Here is our target, a carrier domain-containing protein from Pseudomonadota: MSTQGLEVIYTAIDELNAQSDDAPIAKDPDTRLFGADGGIDSLALVNLVVALEQNIEDTLGKTVVLVHEDVMAMENNPFNTVATLAEYLNGVLAEA

And here is the starting binder, a nanobody, numbered sequentially along its chain: EVQLVESGGGLVQAGGSLRLSCVASGIDIEYAWIAWYRQPPGNERDWVATIWLYVANYADSVKGRFTVSRDNAKNTLYLQMNSLEPEDTATYYCWDEWDEIWGQGTLVTVSS

Predicted structure:
């Protein structure tokens, strides 16, 4: 099981938590990201995605686009939890 | 507290055009994950299009004919429907994926 996606997510979460007065986003695979019922703020999710793309470019030298047409058509939203996002990132990073 | 109100439906001849509106309150449409669905008479709701941030995707049956756009100042999502066919007859709903909220719907009838 690759932890590369999870590590990238946790780094981005740390950055967002350092910049916000809001309740901190928990660094846990089960942390809900998407949705009003347990998820984070929708703007916070946008900022997380931006931070992920930037950090991947800065640390790994890879340019990725995490929000694209195929994501909009996916049956399972990859942004539901930290775990689903990590799995999605592992796939994206393997192809980039 | 979150509300979506659709409008702009009506009767139109095949080949015609309509623009639907979805006015949002309680959320910021600019950052929202919002979709259009439609429910043909006697059938299930079908996905039509989704927009999030700068990216949109469409069901194959409407690609090239329908376009989603936003007016952030009015907190409003639009569905521009061109080259309408009788098969496009349905009640059209906007859907806020984040809050799991449906609008009330607006009826579009396309006559042959």

The site combines helical target residues, including Leu43, Leu45, Val46, Glu69 and Met72, with loops carrying Phe34, Gly35, Ala36 and Val67. All three of the nanobody's binding loops, CDR1, CDR2 and CDR3, reach it. Every structure and binding change I describe is a computer prediction, not an observation.

We begin in CDR1 with Y31T, where the binder's Tyr31 rests against the target's Leu43 and Val46. The predicted result is no net effect on binding. Threonine keeps only Val46, which suggests the aromatic ring is dispensable.

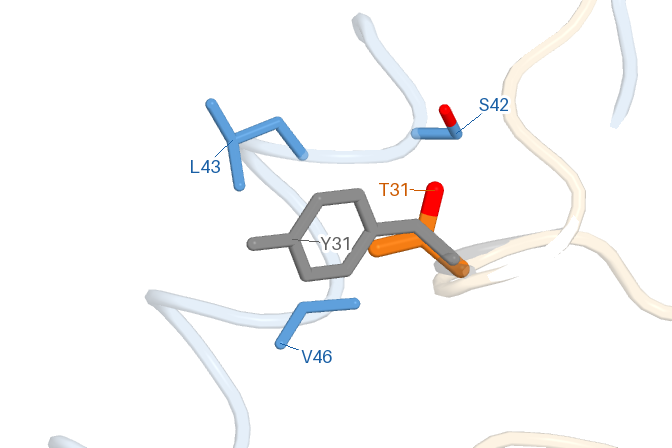
Y31T beside the target's Ser42, Leu43 and Val46, with the old side chain gray, the new one orange and target residues blue. The close-ups each come from a single predicted structure, whose polar contacts are dashed; only those that persist from model to model count as bonds in the text.

Next comes D99K in CDR3, where Asp99 just grazes the target's Ala36. Against the running best, it likely loses on binding. The model cannot place this binder confidently, and so faint a contact doesn't explain why.

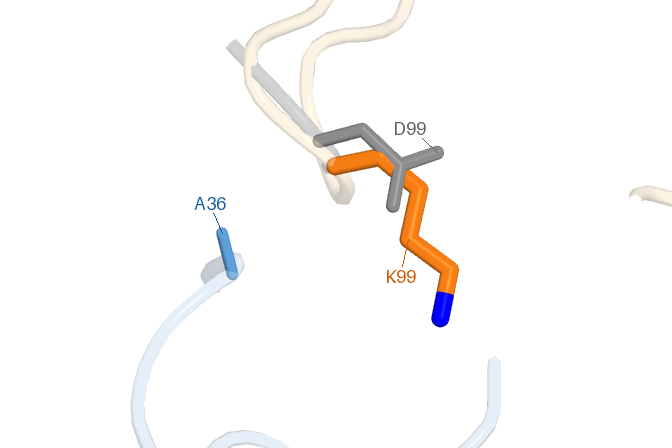
D99K beside the target's Ala36.

Next door, we evaluate W98Q. Trp98 spreads over the target's Phe34 to Ala36, Ile40 to Ser42 and Leu45, with a backbone hydrogen bond to Ala36. This binder is predicted to bind about as strongly as the running best. Glutamine keeps Phe34 and Ser42, the backbone bond moves to Gly35, and the binder's Trp33 gains the target's Val71, perhaps offsetting the lost bulk.

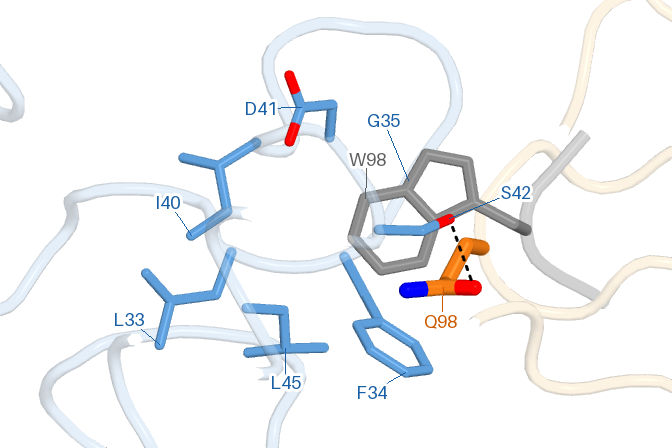
W98Q with the target's Phe34, Gly35, Ser42 and Leu45.

We return to Asp99, at the fringe of the target's Ala36, with D99L. What it produces in the model is weaker binding. Again the pose is uncertain. Lysine and leucine both remove a negative charge, which may matter in this design.

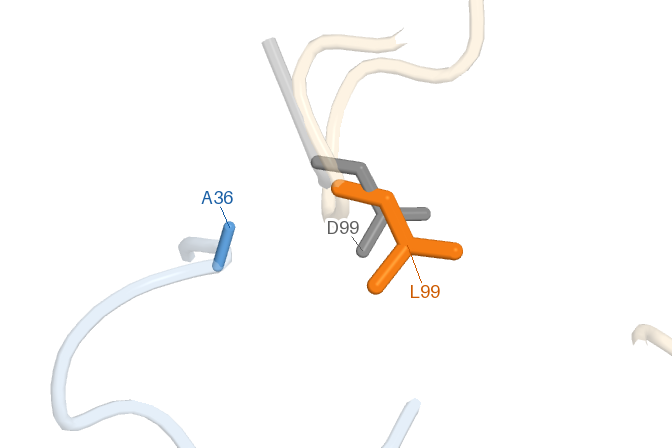
D99L beside the target's Ala36.

In CDR2, T50V changes a threonine lying against the target's Met72. Relative to the running best, the predicted association hardly moves. Valine has a similar shape and keeps that contact, so the hydroxyl seems unnecessary.

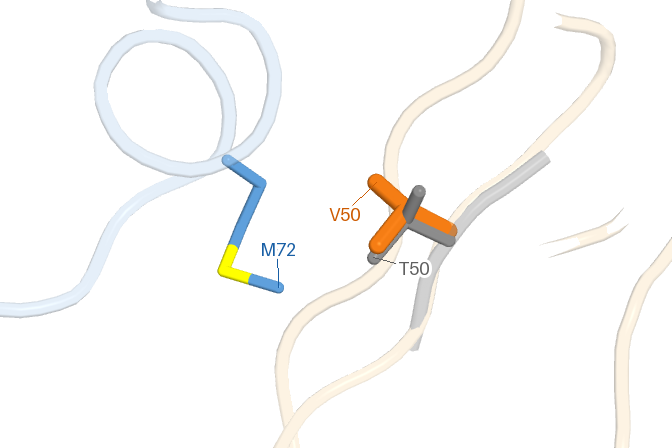
T50V beside the target's Met72.

Now the binder is changed by Y31L+W98Q, replacing the tyrosine on the target's Leu43 and Val46 and the tryptophan across its Phe34 loop. The prediction is enhanced binding, and this becomes the running best. Leu31 touches Leu43, while Gln98 meets Phe34 and Leu45 and hydrogen-bonds to Ser42 and the Gly35 backbone. Since W98Q alone ties, the gain probably needs Leu31, either for its own hydrophobic fit or in partnership with glutamine.

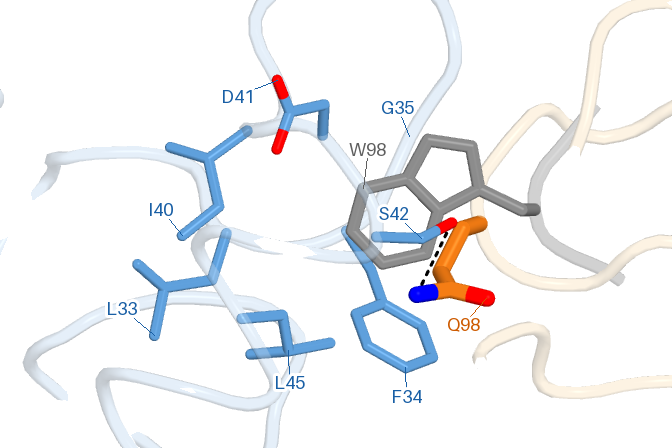
The W98Q mutation of this pair, with the target's Phe34, Gly35, Ser42 and Leu45.

From there we try L53I+A56P in CDR2. Leu53 leans on the target's Val46, and Ala56 brushes Glu69 and Met72. The pair likely loses to the running best, and no reliable pose emerges. Isoleucine's branching or proline's rigidity could distort the loop, but we can't separate them.

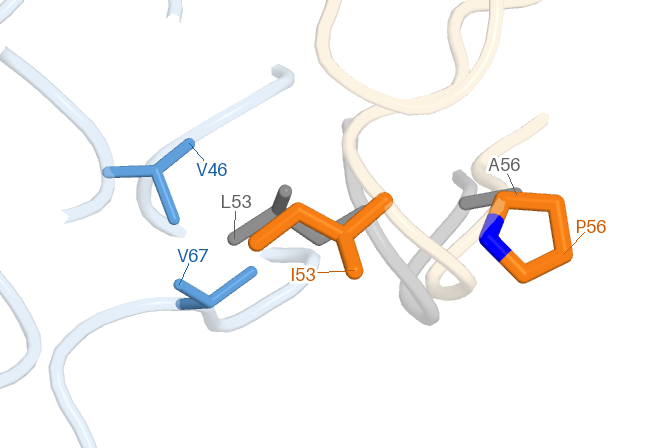
L53I+A56P with the target's Val46 and Val67.

Consider W33Y+V55E. Trp33, in CDR1, touches the target's Phe34, Val71, Met72, Asn77 and Phe79, while Val55, in CDR2, lies along Val67, His68 and Glu69. This binder is expected to bind far more weakly than the running best, and its placement is uncertain. A smaller ring might underfill the hydrophobic patch, or the new glutamate might repel Glu69.

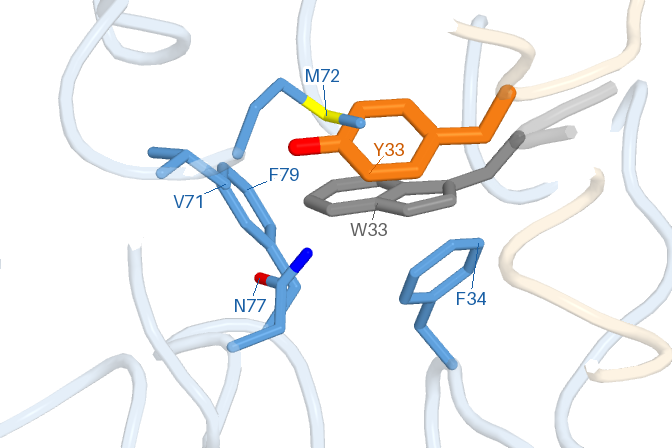
W33Y with the target's Phe34, Val71, Met72, Asn77 and Phe79.

V55L changes that same valine alone, along the target's Val67 to Glu69. What it produces is weaker predicted binding, without a dependable pose. Leucine is also hydrophobic, so size or shape is the likelier problem.

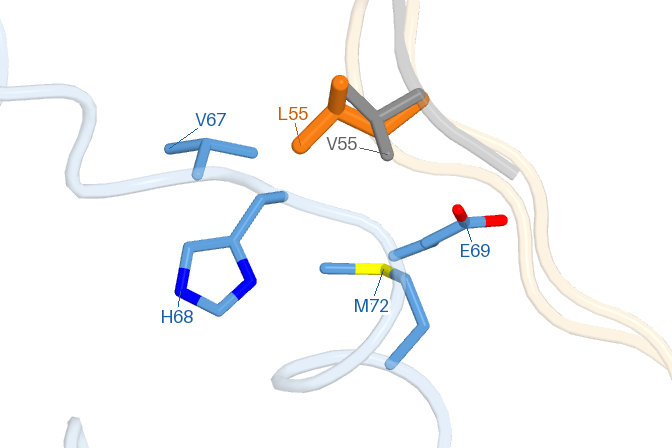
V55L laid onto the earlier design's pose, with the target's Val67, His68, Glu69 and Met72.

The next round is Y54R+N57R, both in CDR2. Tyr54 skims the target's Val65 and Val67; Asn57 touches Glu69 and Met72 and hydrogen-bonds to the Glu69 backbone. The pair weakens the modelled association. Arg54 finds no lasting partner, and Arg57 reaches Ala73 but lacks the hydrogen bond. The binder's Trp33, Trp47 and Trp52 each lose some packing, so the long side chains may disturb the fit.

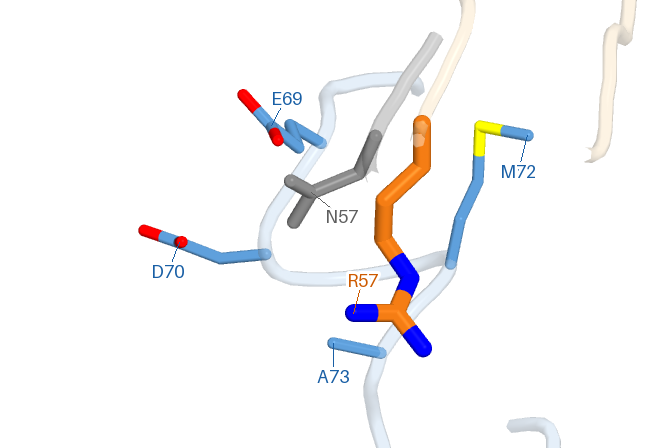
N57R with the target's Glu69, Met72 and Ala73.

Then the binder is changed by L53T+D99E, at the leucine on the target's Val46 and the aspartate near Ala36. A large impairment is predicted, with no trustworthy pose. Putting a small polar residue against Val46 is a plausible cause, though Glu99 may contribute.

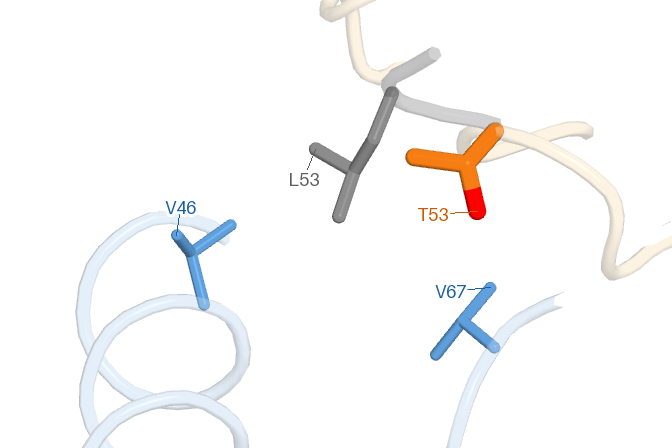
L53T with the target's Val46 and Val67.

N57S revisits the asparagine that touches the target's Met72 and bonds to its Glu69 backbone. It likely wins on binding by a wide margin, and becomes the running best. Serine keeps the hydrogen bond with less bulk, though it leaves Met72. The binder's Trp33 trades Val71 for Leu45 and Val67, and its Trp52 trades Met72 and Phe79 for Val46. I infer that the smaller residue lets these rings settle more favorably.

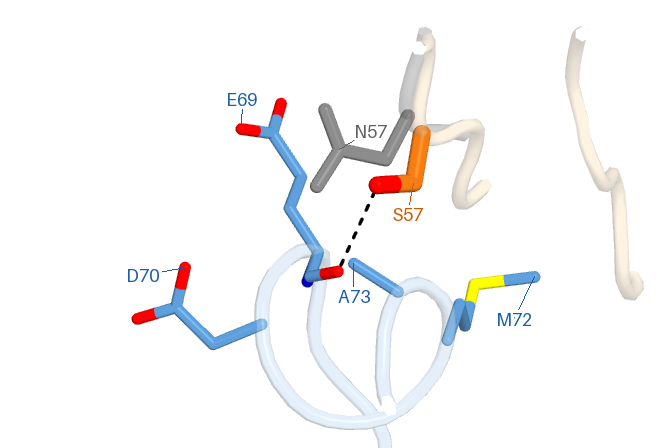
N57S with the target's Glu69, Met72 and Ala73.

On that design we evaluate Q98N. Gln98 touches the target's Phe34, Ser42 and Leu45, hydrogen-bonding to Ser42 and the Gly35 backbone. This binder is predicted to bind much more weakly. Asparagine keeps Phe34 and Gly35 but loses Ser42 and Leu45, and the binder's Trp33 sheds packing too. Being one carbon shorter, it apparently cannot reach the helix.

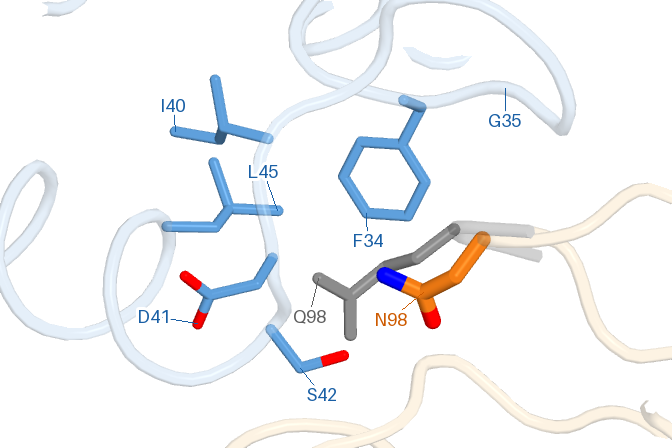
Q98N with the target's Phe34, Gly35, Ser42 and Leu45.

V55Y+Q98Y replaces that glutamine along with the valine now on the target's His68, Glu69 and Met72. What this produces is far weaker computed binding and an unresolved pose. Position 98 has housed a tryptophan before, so I suspect crowding at 55, though neither mutation is isolated.

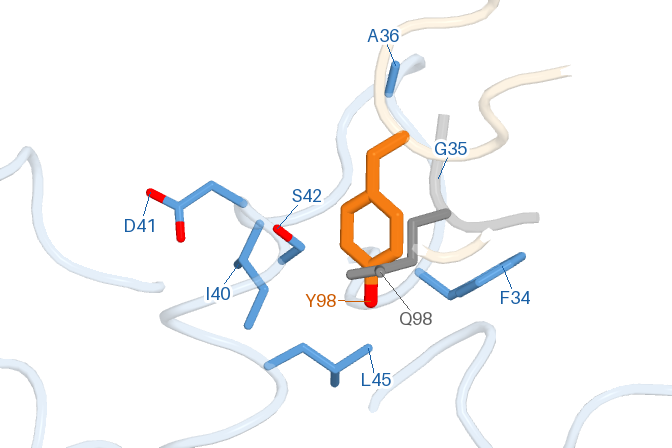
Q98Y with the target's Phe34, Gly35, Ser42 and Leu45.

Further along CDR3, E100F replaces a glutamate touching the target's Gly35. It strengthens the predicted association, and we carry it forward. Phenylalanine covers Phe34, Gly35 and Ala36, and the binder's Ser57 picks up Met72. A ring probably suits these nonpolar residues better than a charge does.

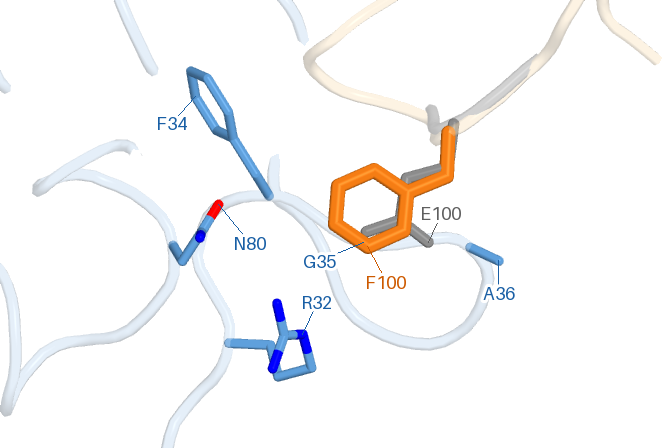
E100F with the target's Arg32, Phe34, Gly35 and Ala36.

Back in CDR2, the binder is changed by I51V, where Ile51 has only a glancing contact with the target's Met72. The model gives no net effect. Valine is just as peripheral, which probably explains it, although the binder's Val55 adds a contact with Glu69.

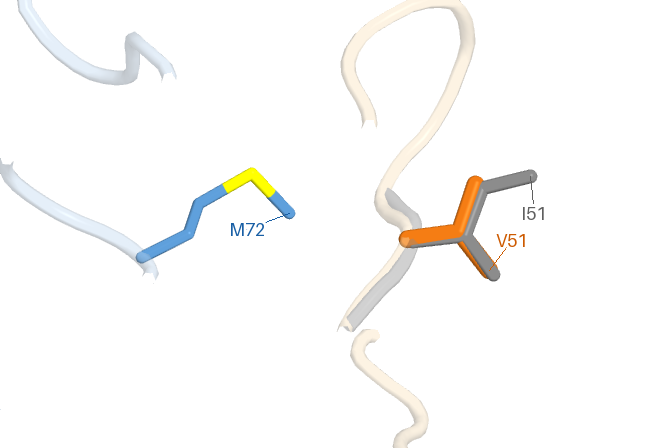
I51V beside the target's Met72.

We try D99K on the current design, where Asp99 grazes the target's Gly35 and Ala36. Against the running best, it likely ties. Lysine grazes the same residues. Its earlier cost therefore seems to depend on the surrounding design, perhaps because the interface is now better anchored.

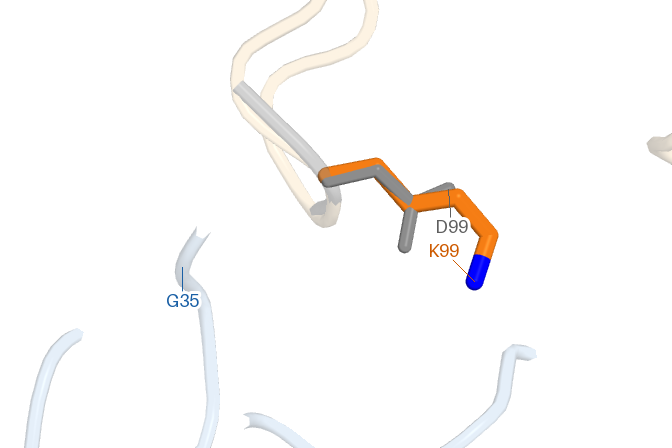
D99K beside the target's Gly35.

We also evaluate A32Y+S57E. Ala32, in CDR1, scarcely meets the target's Ser42, while Ser57 touches Met72 and bonds to the Glu69 backbone. This binder is expected to bind far more weakly, and cannot be placed with confidence. Tyrosine may not fit, or glutamate may crowd and repel Glu69.

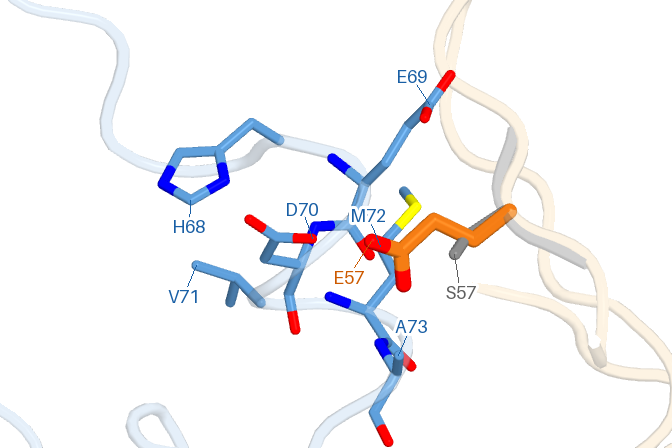
S57E laid onto the earlier design's pose, with the target's Glu69, Asp70, Met72 and Ala73.

The best design overall carries Y31L+N57S+W98Q+E100F. It has a confidently modelled interface and is predicted to bind far better than the start: EVQLVESGGGLVQAGGSLRLSCVASGIDIELAWIAWYRQPPGNERDWVATIWLYVASYADSVKGRFTVSRDNAKNTLYLQMNSLEPEDTATYYCWDEQDFIWGQGTLVTVSS

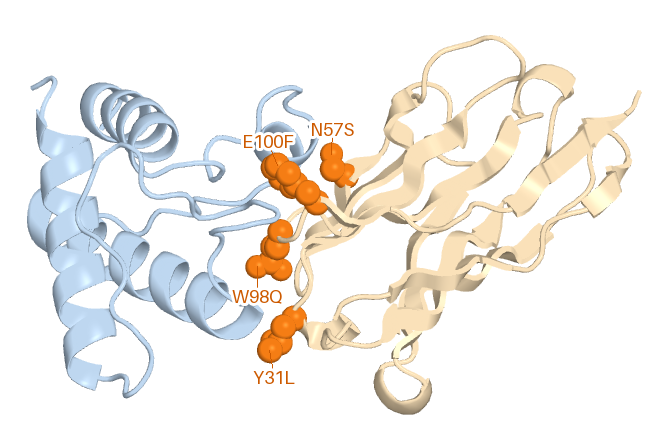
The final complex, target pale blue and binder pale orange, with side chains that differ from the start as orange spheres.

So what does this target want? The predictions favor a hydrophobic center, with the binder's Trp33 on the target's Phe34, Val67 and Phe79, and its Trp52 on Leu45, Val46, Val49, Val67 and Met72. Around them go binder leucines at 31 and 53, facing Leu43 and Val46, a compact valine at 55, and an aromatic ring at 100 over the Phe34 loop. Two polar binder positions need the right length: a small serine at 57 to bond with the Glu69 backbone, and a glutamine at 98 that reaches Ser42.

Conservative changes at binder positions 50 and 51 look neutral, and tolerance at 99 depends on context. The predictions argue against enlarging 55 or shortening 98 to asparagine. More tentatively, because those mutations come in pairs, they argue against replacing Trp33 or Leu53, or putting long, charged side chains beside the target's Glu69.